# Shaping an antibody interface on a sulfur carrier subunit

An asparagine, followed by two serines and a methionine, forms an exposed loop on the molybdopterin synthase sulfur carrier subunit from Planctomycetota. The binder studied here, an antibody Fv, meets this loop and the strands beside it. All structures and outcomes are computed, and none has been measured.

Target: MNCNRLSYNLSSGIRFTSRYQSAELPMAITIEVPSVLQAQCDGVDEIQLNASTVGDALHQLKSQSPDLYAAVCNEHGHLLTHINLFVNSSMLPKAAVNQHPLTDGDVITLFQIIAGG

Starting design: VH: EVQLVESGGGLVQPGGSLRLSCAASGFTISDYLMHWVRQAPGKGLEWVASIYTSLGEIYYADSVKGRFTISADTSKNTAYLQMNSLRAEDTAVYYCARTDLYSGLNGALDYWGQGTLVTVSS VL: DIQMTQSPSSLSASVGDRVTITCRASQSIGNSLAWYQQKPGKAPKLLIYSASSLQSGVPSRFSGSRSGTDFTLTISSLQPEDFATYYCQQLKIVDGIPVTFGQGTKVEIK

The predicted pose of the binder on its target:
Amino acid sequence: MNCNRLSYNLSSGIRFTSRYQSAELPMAITIEVPSVLQAQCDGVDEIQLNASTVGDALHQLKSQSPDLYAAVCNEHGHLLTHINLFVNSSMLPKAAVNQHPLTDGDVITLFQIIAGG
Amino acid sequence: EVQLVESGGGLVQPGGSLRLSCAASGFTISDYLMHWVRQAPGKGLEWVASIYTSLGEIYYADSVKGRFTISADTSKNTAYLQMNSLRAEDTAVYYCARTDLYSGLNGALDYWGQGTLVTVSS
Amino acid sequence: DIQMTQSPSSLSASVGDRVTITCRASQSIGNSLAWYQQKPGKAPKLLIYSASSLQSGVPSRFSGSRSGTDFTLTISSLQPEDFATYYCQQLKIVDGIPVTFGQGTKVEIK
Repeated sequence: MNCNRLSYNLSSGIRFTSRYQSAELPMAITIEVPSVLQAQCDGVDEIQLNASTVGDALHQLKSQSPDLYAAVCNEHGHLLTHINLFVNSSMLPKAAVNQHPLTDGDVITLFQIIAGG
Repeated sequence: EVQLVESGGGLVQPGGSLRLSCAASGFTISDYLMHWVRQAPGKGLEWVASIYTSLGEIYYADSVKGRFTISADTSKNTAYLQMNSLRAEDTAVYYCARTDLYSGLNGALDYWGQGTLVTVSS
Repeated sequence: DIQMTQSPSSLSASVGDRVTITCRASQSIGNSLAWYQQKPGKAPKLLIYSASSLQSGVPSRFSGSRSGTDFTLTISSLQPEDFATYYCQQLKIVDGIPVTFGQGTKVEIK
């Protein structure tokens, strides 16, 4: 299982320059894995992906890190009730998660409410 | 119109206590992450504490942990900072501010009060 | 904890100059970076949110950019009302300290 995927353009200069005709191109993004979930992906704290929406990123996670996916999503691809999702530092309402667009360099954070309160 | 008004500052001796209030209008504080941020004379901004009542989240800076308590009374739409065991280094203007975690502002503090001065000296 | 290192601590500039201020995060924060302007005796005012988005009512001479963990505030043509202190700030909901500010940059008249 591959939790730590390199998700940037190749060092030989590919910078998304030939995607002018595409309606939706994947963006280089990072998923941050909280410490309580890192056991499901061999202690990896970050996963790099190319995805156009949060739903696309989670769908890729299903195949690449199925144990982590099962810890954060149900079988229908919706977040579990105790999991919150941030893009950068903006919390997404659970109904809006799968459609939310991503921008290059965005950081997705999976978060359980376990501190404070 | 969104407004935050701090009150309760004043002169207090070291070891003393003071309670600051942040009265909010134009929004419901339980829907926001509420912050206290302080600024010592001639110095930069220092975050002190935050509360998000809807999520049950409370956070403190290490420099105040165990001495300060942040709380909120949603019926009065007011946040509080109870400051105990005050020290000279707690002397500052204390600002109240908010963050809308759902607005897409990515953690920005979009509204601030005008601040209330706390002076801790003998 | 995420440390925000801001530079320079102060600078002197003339009206019309291009001014750049930088802020470096000690770890990845994505686009979760804001810039504030503060004048003496006043509360800070939000200028830029999400690294590069201009807050409503802020003049277009202000802009923000990101390269990795390096963030830049640019004032393209400095105006008399822009002499102030500027701060960067991040917020990330984590186990520790969620909010940190840079040390500030005082922009003074030359």

Numbering runs sequentially along each chain. Binder residues carry VH or VL, and all others belong to the target. Each round edits the best design so far.

## VL at Asn88 and Glu32

Round 1 puts serine in place of VL Asn31, and the predicted effect is negative. This CDR-L1 asparagine hydrogen-bonds to Asp106 and, through its backbone, to Asn88. Serine has a shorter reach, but the variant cannot be placed reliably on the target, so the cause is uncertain.

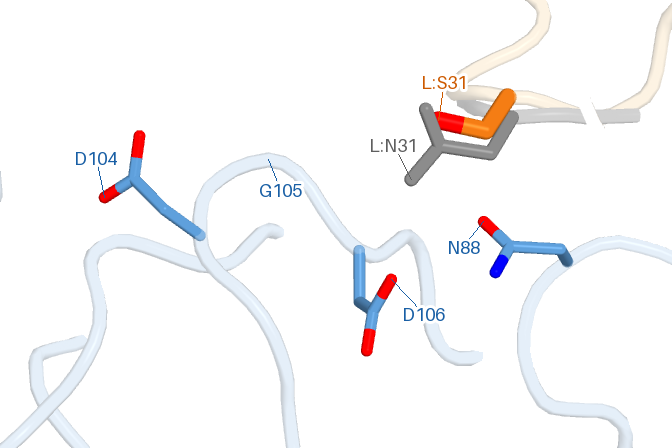
Serine (orange) in place of VL Asn31 (gray), overlaid on the earlier pose near target Asn88 and Asp106 (blue). In every panel, a dashed line is a polar contact in that particular model; the text goes by what most predictions agree on, which may be fewer bonds.

With histidine in place of VL Lys92, round 2 comes out far behind in the prediction. The CDR-L3 lysine forms a salt bridge with Glu32. Histidine is shorter and mostly uncharged, though with no dependable model of the complex, its own contacts are unknown.

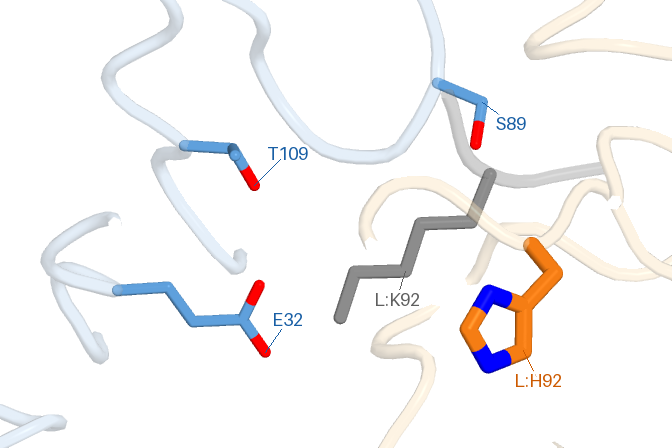
Histidine in place of VL Lys92, overlaid on the earlier pose near Glu32.

Round 3 combines methionine in place of VH Ile58, aspartate in place of VL Lys92 and glutamate in place of VL Asp95. The modelled interface deteriorates sharply, leaving no trustworthy arrangement. Of the original residues, only the lysine has a lasting contact. An aspartate there might repel Glu32, but the edits cannot be judged separately.

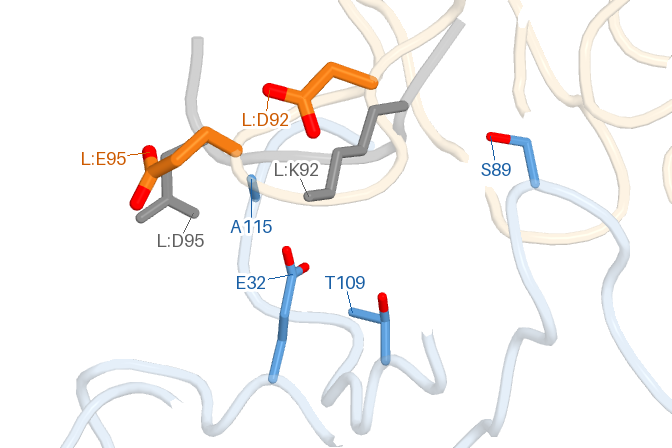
Aspartate in place of VL Lys92 and glutamate in place of VL Asp95, overlaid on the earlier pose with Glu32 and Ala115.

## Both chains around the serine loop

Round 4 brings serine in place of VH Glu57, serine in place of VH Leu105 and aspartate in place of VH Asn106. Together they are expected to hurt badly. VH Glu57 only brushes Ile113 and Ile114, and VH Leu105 grazes Ser90. VH Asn106, in CDR-H3, rests against Asn88 and hydrogen-bonds to Ser90 and to the backbone of both serines. Aspartate cannot donate to backbone carbonyls, a possible but unisolated reason why the complex no longer settles.

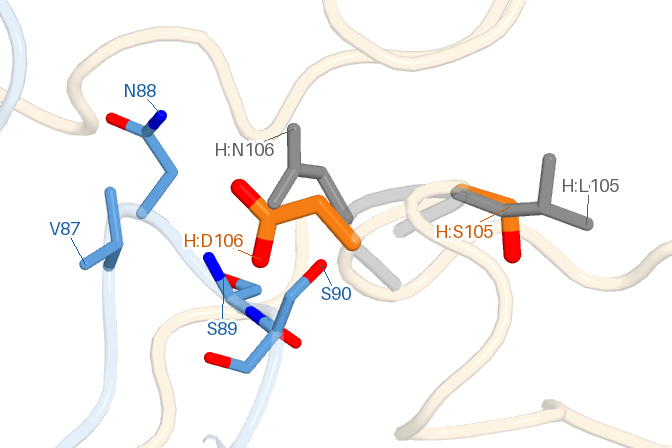
Aspartate in place of VH Asn106 and serine in place of VH Leu105, overlaid on the earlier pose near Asn88, Ser89 and Ser90.

In round 5, isoleucine in place of VH Glu57, histidine in place of VH Gly104 and glutamine in place of VL Lys92 have a strongly negative predicted effect. Glutamine cannot keep the salt bridge to Glu32, and histidine adds bulk where glycine skims Ser90. The binder's position becomes uncertain, and no single edit can be blamed.

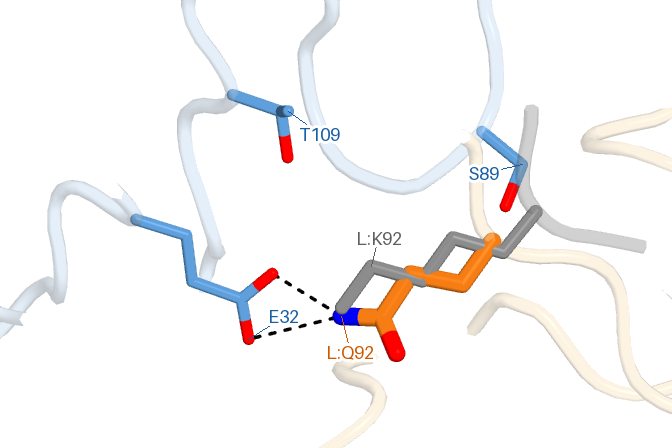
Glutamine in place of VL Lys92, with Glu32, Ser89 and Thr109.

Aspartate in place of VH Gly107 leaves round 6 far behind in the prediction. The glycine lies lightly against Ser89, and the variant finds no convincing fit. A charged side chain may crowd this spot or disturb a loop shape that glycine permits.

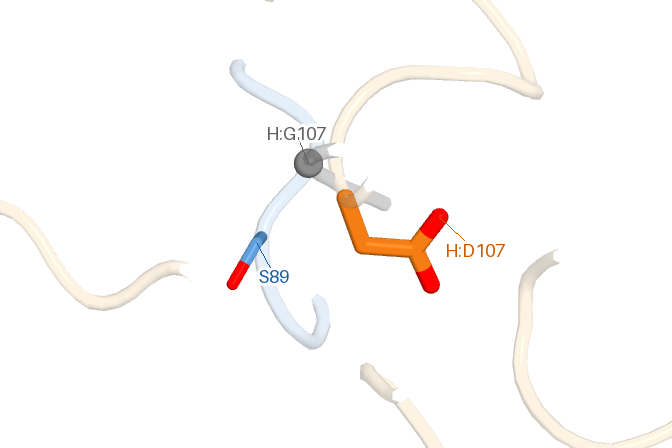
Aspartate in place of VH Gly107, overlaid on the earlier pose beside Ser89.

Round 7 joins serine in place of VL Asn31, histidine in place of VL Lys92 and threonine in place of VL Pro98. The modelled interface improves, and all three edits are carried forward. VL Ser31 hydrogen-bonds to Asn88 and gives up Asp106. VL His92 exchanges the salt bridge for a hydrogen bond and close packing with Glu32. Nearby, VL Gln27 gains a hydrogen bond to Glu32, while VL Ile93 settles against Ser89 and bonds through its backbone to Thr109.

The serine and histidine are each unfavorable alone, so context matters. Neither residue at VL position 98 holds a contact with the target. Removing proline may let CDR-L3 adjust, but no variant tests that edit by itself.

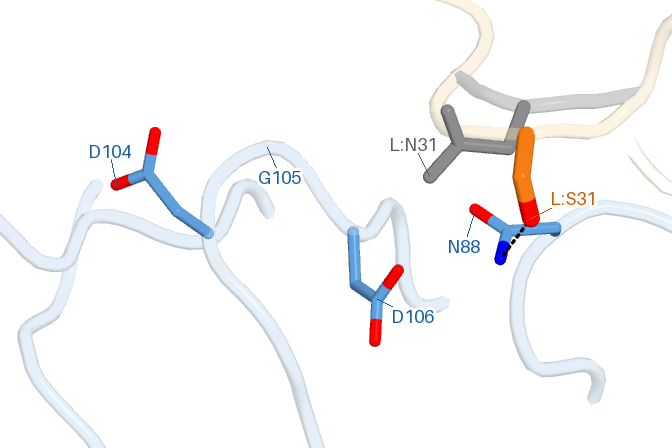
Serine in place of VL Asn31, with Asn88 and Asp106.

Round 8 tries leucine in place of VH Asn106, which is expected to hurt greatly. Leucine is similar in size but has no amide for hydrogen bonding to the serine loop, and the complex cannot be modelled with confidence. Read with round 4, this suggests a preference for a neutral, polar side chain.

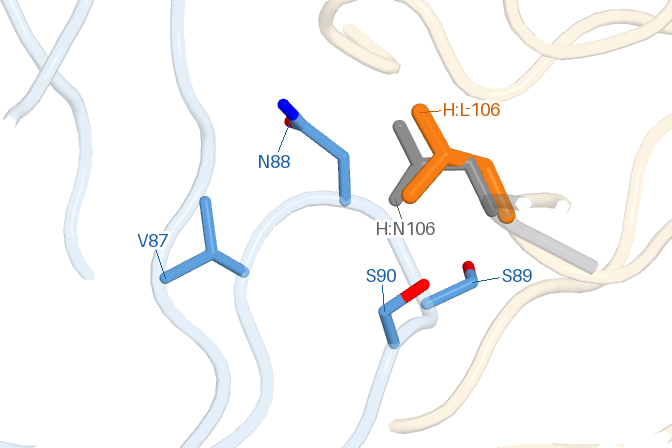
Leucine in place of VH Asn106, with Asn88, Ser89 and Ser90.

For glutamate in place of VH Gly107, in round 9, the predicted effect is strongly negative. As with aspartate, no reliable placement emerges for a residue that replaces the glycine beside Ser89. Both substitutes are acidic, so charge, bulk and backbone shape all remain possible causes.

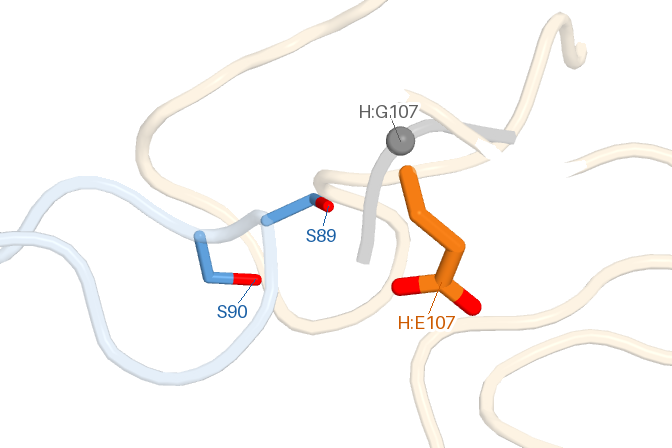
Glutamate in place of VH Gly107, overlaid on the earlier pose near Ser89 and Ser90.

## CDR-H2 and the hydrophobic contacts

Round 10 sets glutamine in place of VH Gly56, and the modelled interface deteriorates severely. The glycine makes no regular contact with the target, and the variant's position is unresolved, so contacts offer no explanation. The CDR-H2 turn may depend on glycine's flexibility.

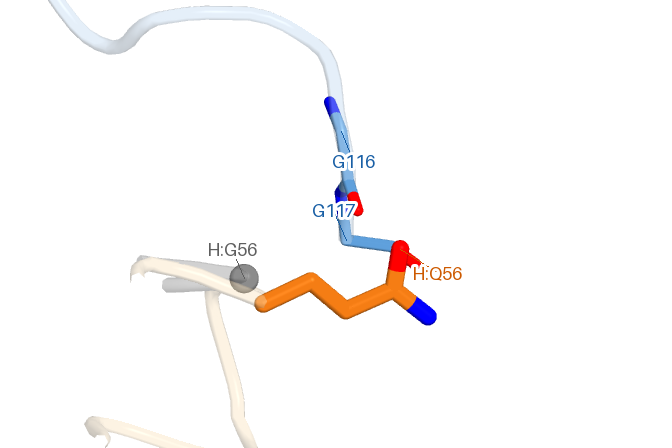
Glutamine in place of VH Gly56, overlaid on the earlier pose near Gly116 and Gly117.

Phenylalanine in place of VH Tyr52 brings round 11 out ahead in the prediction, and the edit is kept. The tyrosine has no persistent contact, whereas phenylalanine just reaches Met91. A ring without a hydroxyl may suit that nonpolar neighbor better. VH Asn106 loses its bonds to the backbone of Ser89 and Ser90, so those particular bonds appear dispensable.

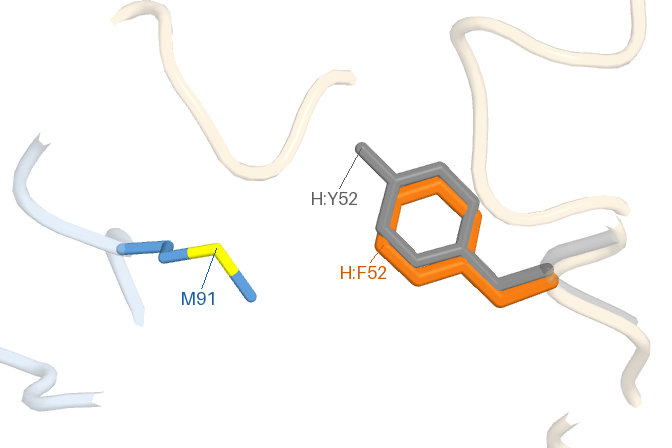
Phenylalanine in place of VH Tyr52, beside Met91.

In round 12, threonine in place of VH Ile58 has a positive predicted effect and is also retained. Threonine keeps the branched shape while adding polarity. Neither residue engages the target consistently, so the contacts leave this gain unexplained.

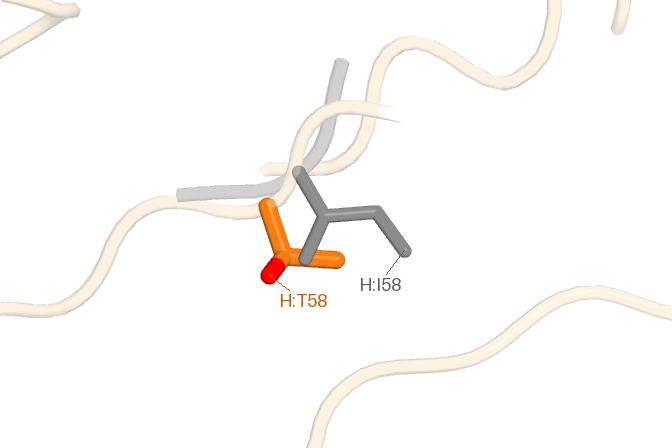
Threonine in place of VH Ile58, with no target residue close enough to show.

Round 13 places valine in place of VL Ile93 and comes out behind in the prediction. Isoleucine lies against Phe86, Ser89 and Phe111, with a backbone hydrogen bond to Thr109. Valine, one carbon smaller, packs against Phe86 and Thr109 but loses the rest. VH Asn106 and VL Ser32 also stop packing against Asn88, although VH Ser103 gains a backbone bond to Ser90. The extra carbon probably helps fill the aromatic patch.

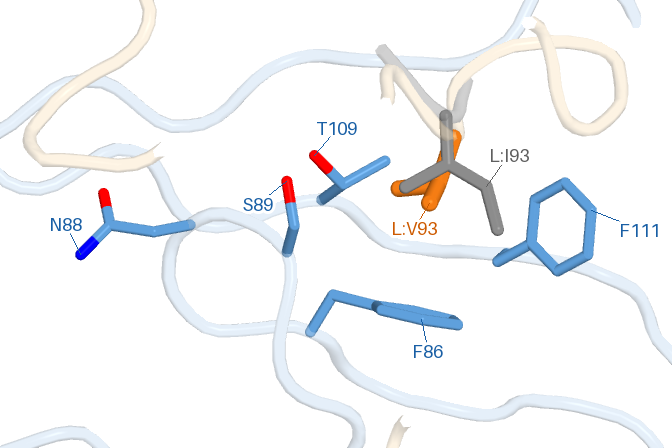
Valine in place of VL Ile93, with Phe86, Thr109 and Phe111.

With alanine in place of VH Glu57, round 14 leaves the modelled interface essentially unchanged. Neither side chain has a stable target contact at this stage, which suggests the charge contributes little. The best design so far keeps its glutamate.

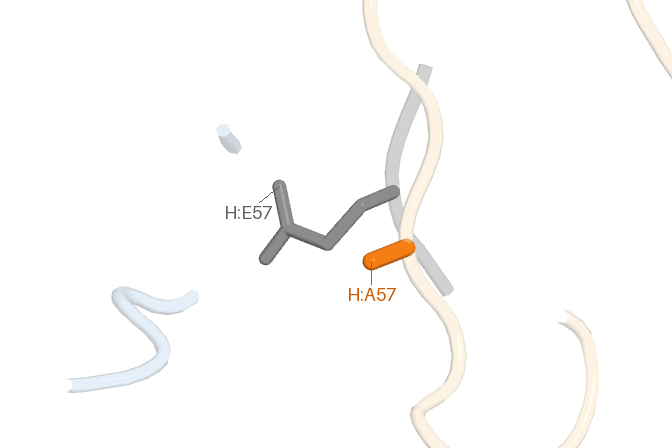
Alanine in place of VH Glu57, with no target residue near enough to draw.

## CDR-L1 beside Val107

Round 15 introduces proline in place of VL Gly30, and the predicted effect is strongly negative. Glycine only skirts Asn88, Gly105, Asp106 and Val107, while proline presses against Asn88 and Val107. Packing also grows at Met91, Pro93 and Thr109. However, the hydrogen bonds from VL Gln27 to Glu32 and from VL Ser31 to Asn88 disappear, as does the packing of VL Ser32 against Asn88. The rigid ring probably shifts CDR-L1, and the added packing does not compensate.

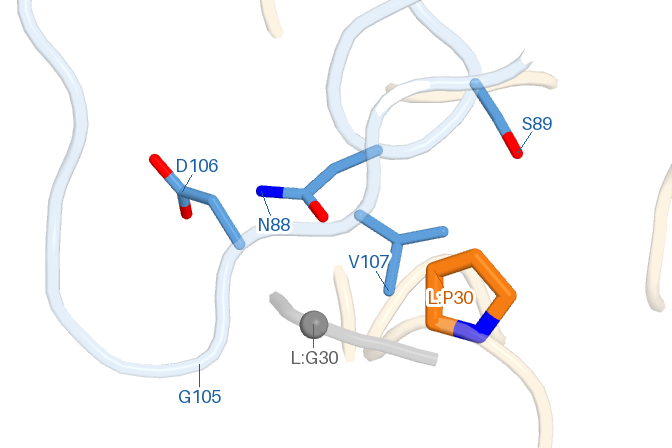
Proline in place of VL Gly30, with Asn88 and Val107.

## The whole interface

The best design overall comes from round 12 and carries VH Phe52, VH Thr58, VL Ser31, VL His92 and VL Thr98. It comes out far ahead of the start in the prediction, with a confidently modelled interface.

Final design: VH: EVQLVESGGGLVQPGGSLRLSCAASGFTISDYLMHWVRQAPGKGLEWVASIFTSLGETYYADSVKGRFTISADTSKNTAYLQMNSLRAEDTAVYYCARTDLYSGLNGALDYWGQGTLVTVSS VL: DIQMTQSPSSLSASVGDRVTITCRASQSIGSSLAWYQQKPGKAPKLLIYSASSLQSGVPSRFSGSRSGTDFTLTISSLQPEDFATYYCQQLHIVDGITVTFGQGTKVEIK

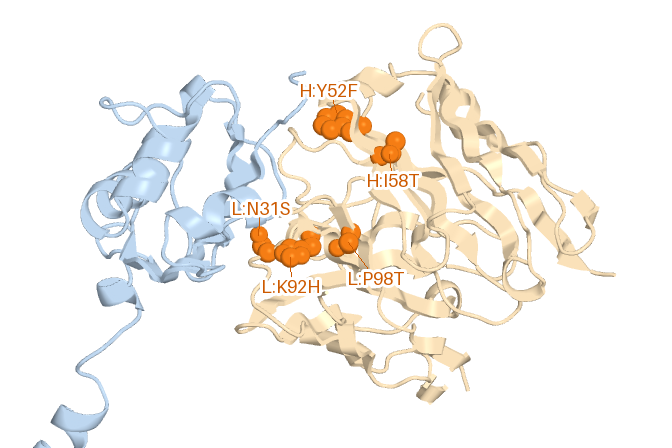
The final complex, with the target pale blue, the binder pale orange and the changed side chains as orange spheres.

The predictions favor neutral, polar partners for the loop from Asn88 to Ser90: VH Asn106, VL Ser31 and VL Ser32, supported by the backbone of VL Leu91. Glu32 is served by hydrogen bonds from VL Gln27 and VL His92, although the histidine is favored only alongside its companion edits.

The nonpolar surface calls for hydrophobic side chains. VL Ile93 spans Phe86 and Phe111, while VH Leu101 lies on Phe86 and pairs its backbone with that of Met91. VH Tyr102 and, more lightly, VH Phe52 meet Met91, and VH Leu55 covers Ile113. At the edges, VL Val94 packs against Glu32, Pro34 and Thr109, VL Asp95 hydrogen-bonds to Ser35, and VL Arg66 reaches the backbone of Asp104.

The predictions disfavor leucine at VH position 106, valine at VL position 93, acidic residues at VH position 107, glutamine at VH position 56 and proline at VL position 30. They favor keeping those last three positions as glycine, and preserving the hydrogen bonds to Asn88 and Glu32 even where more packing is available.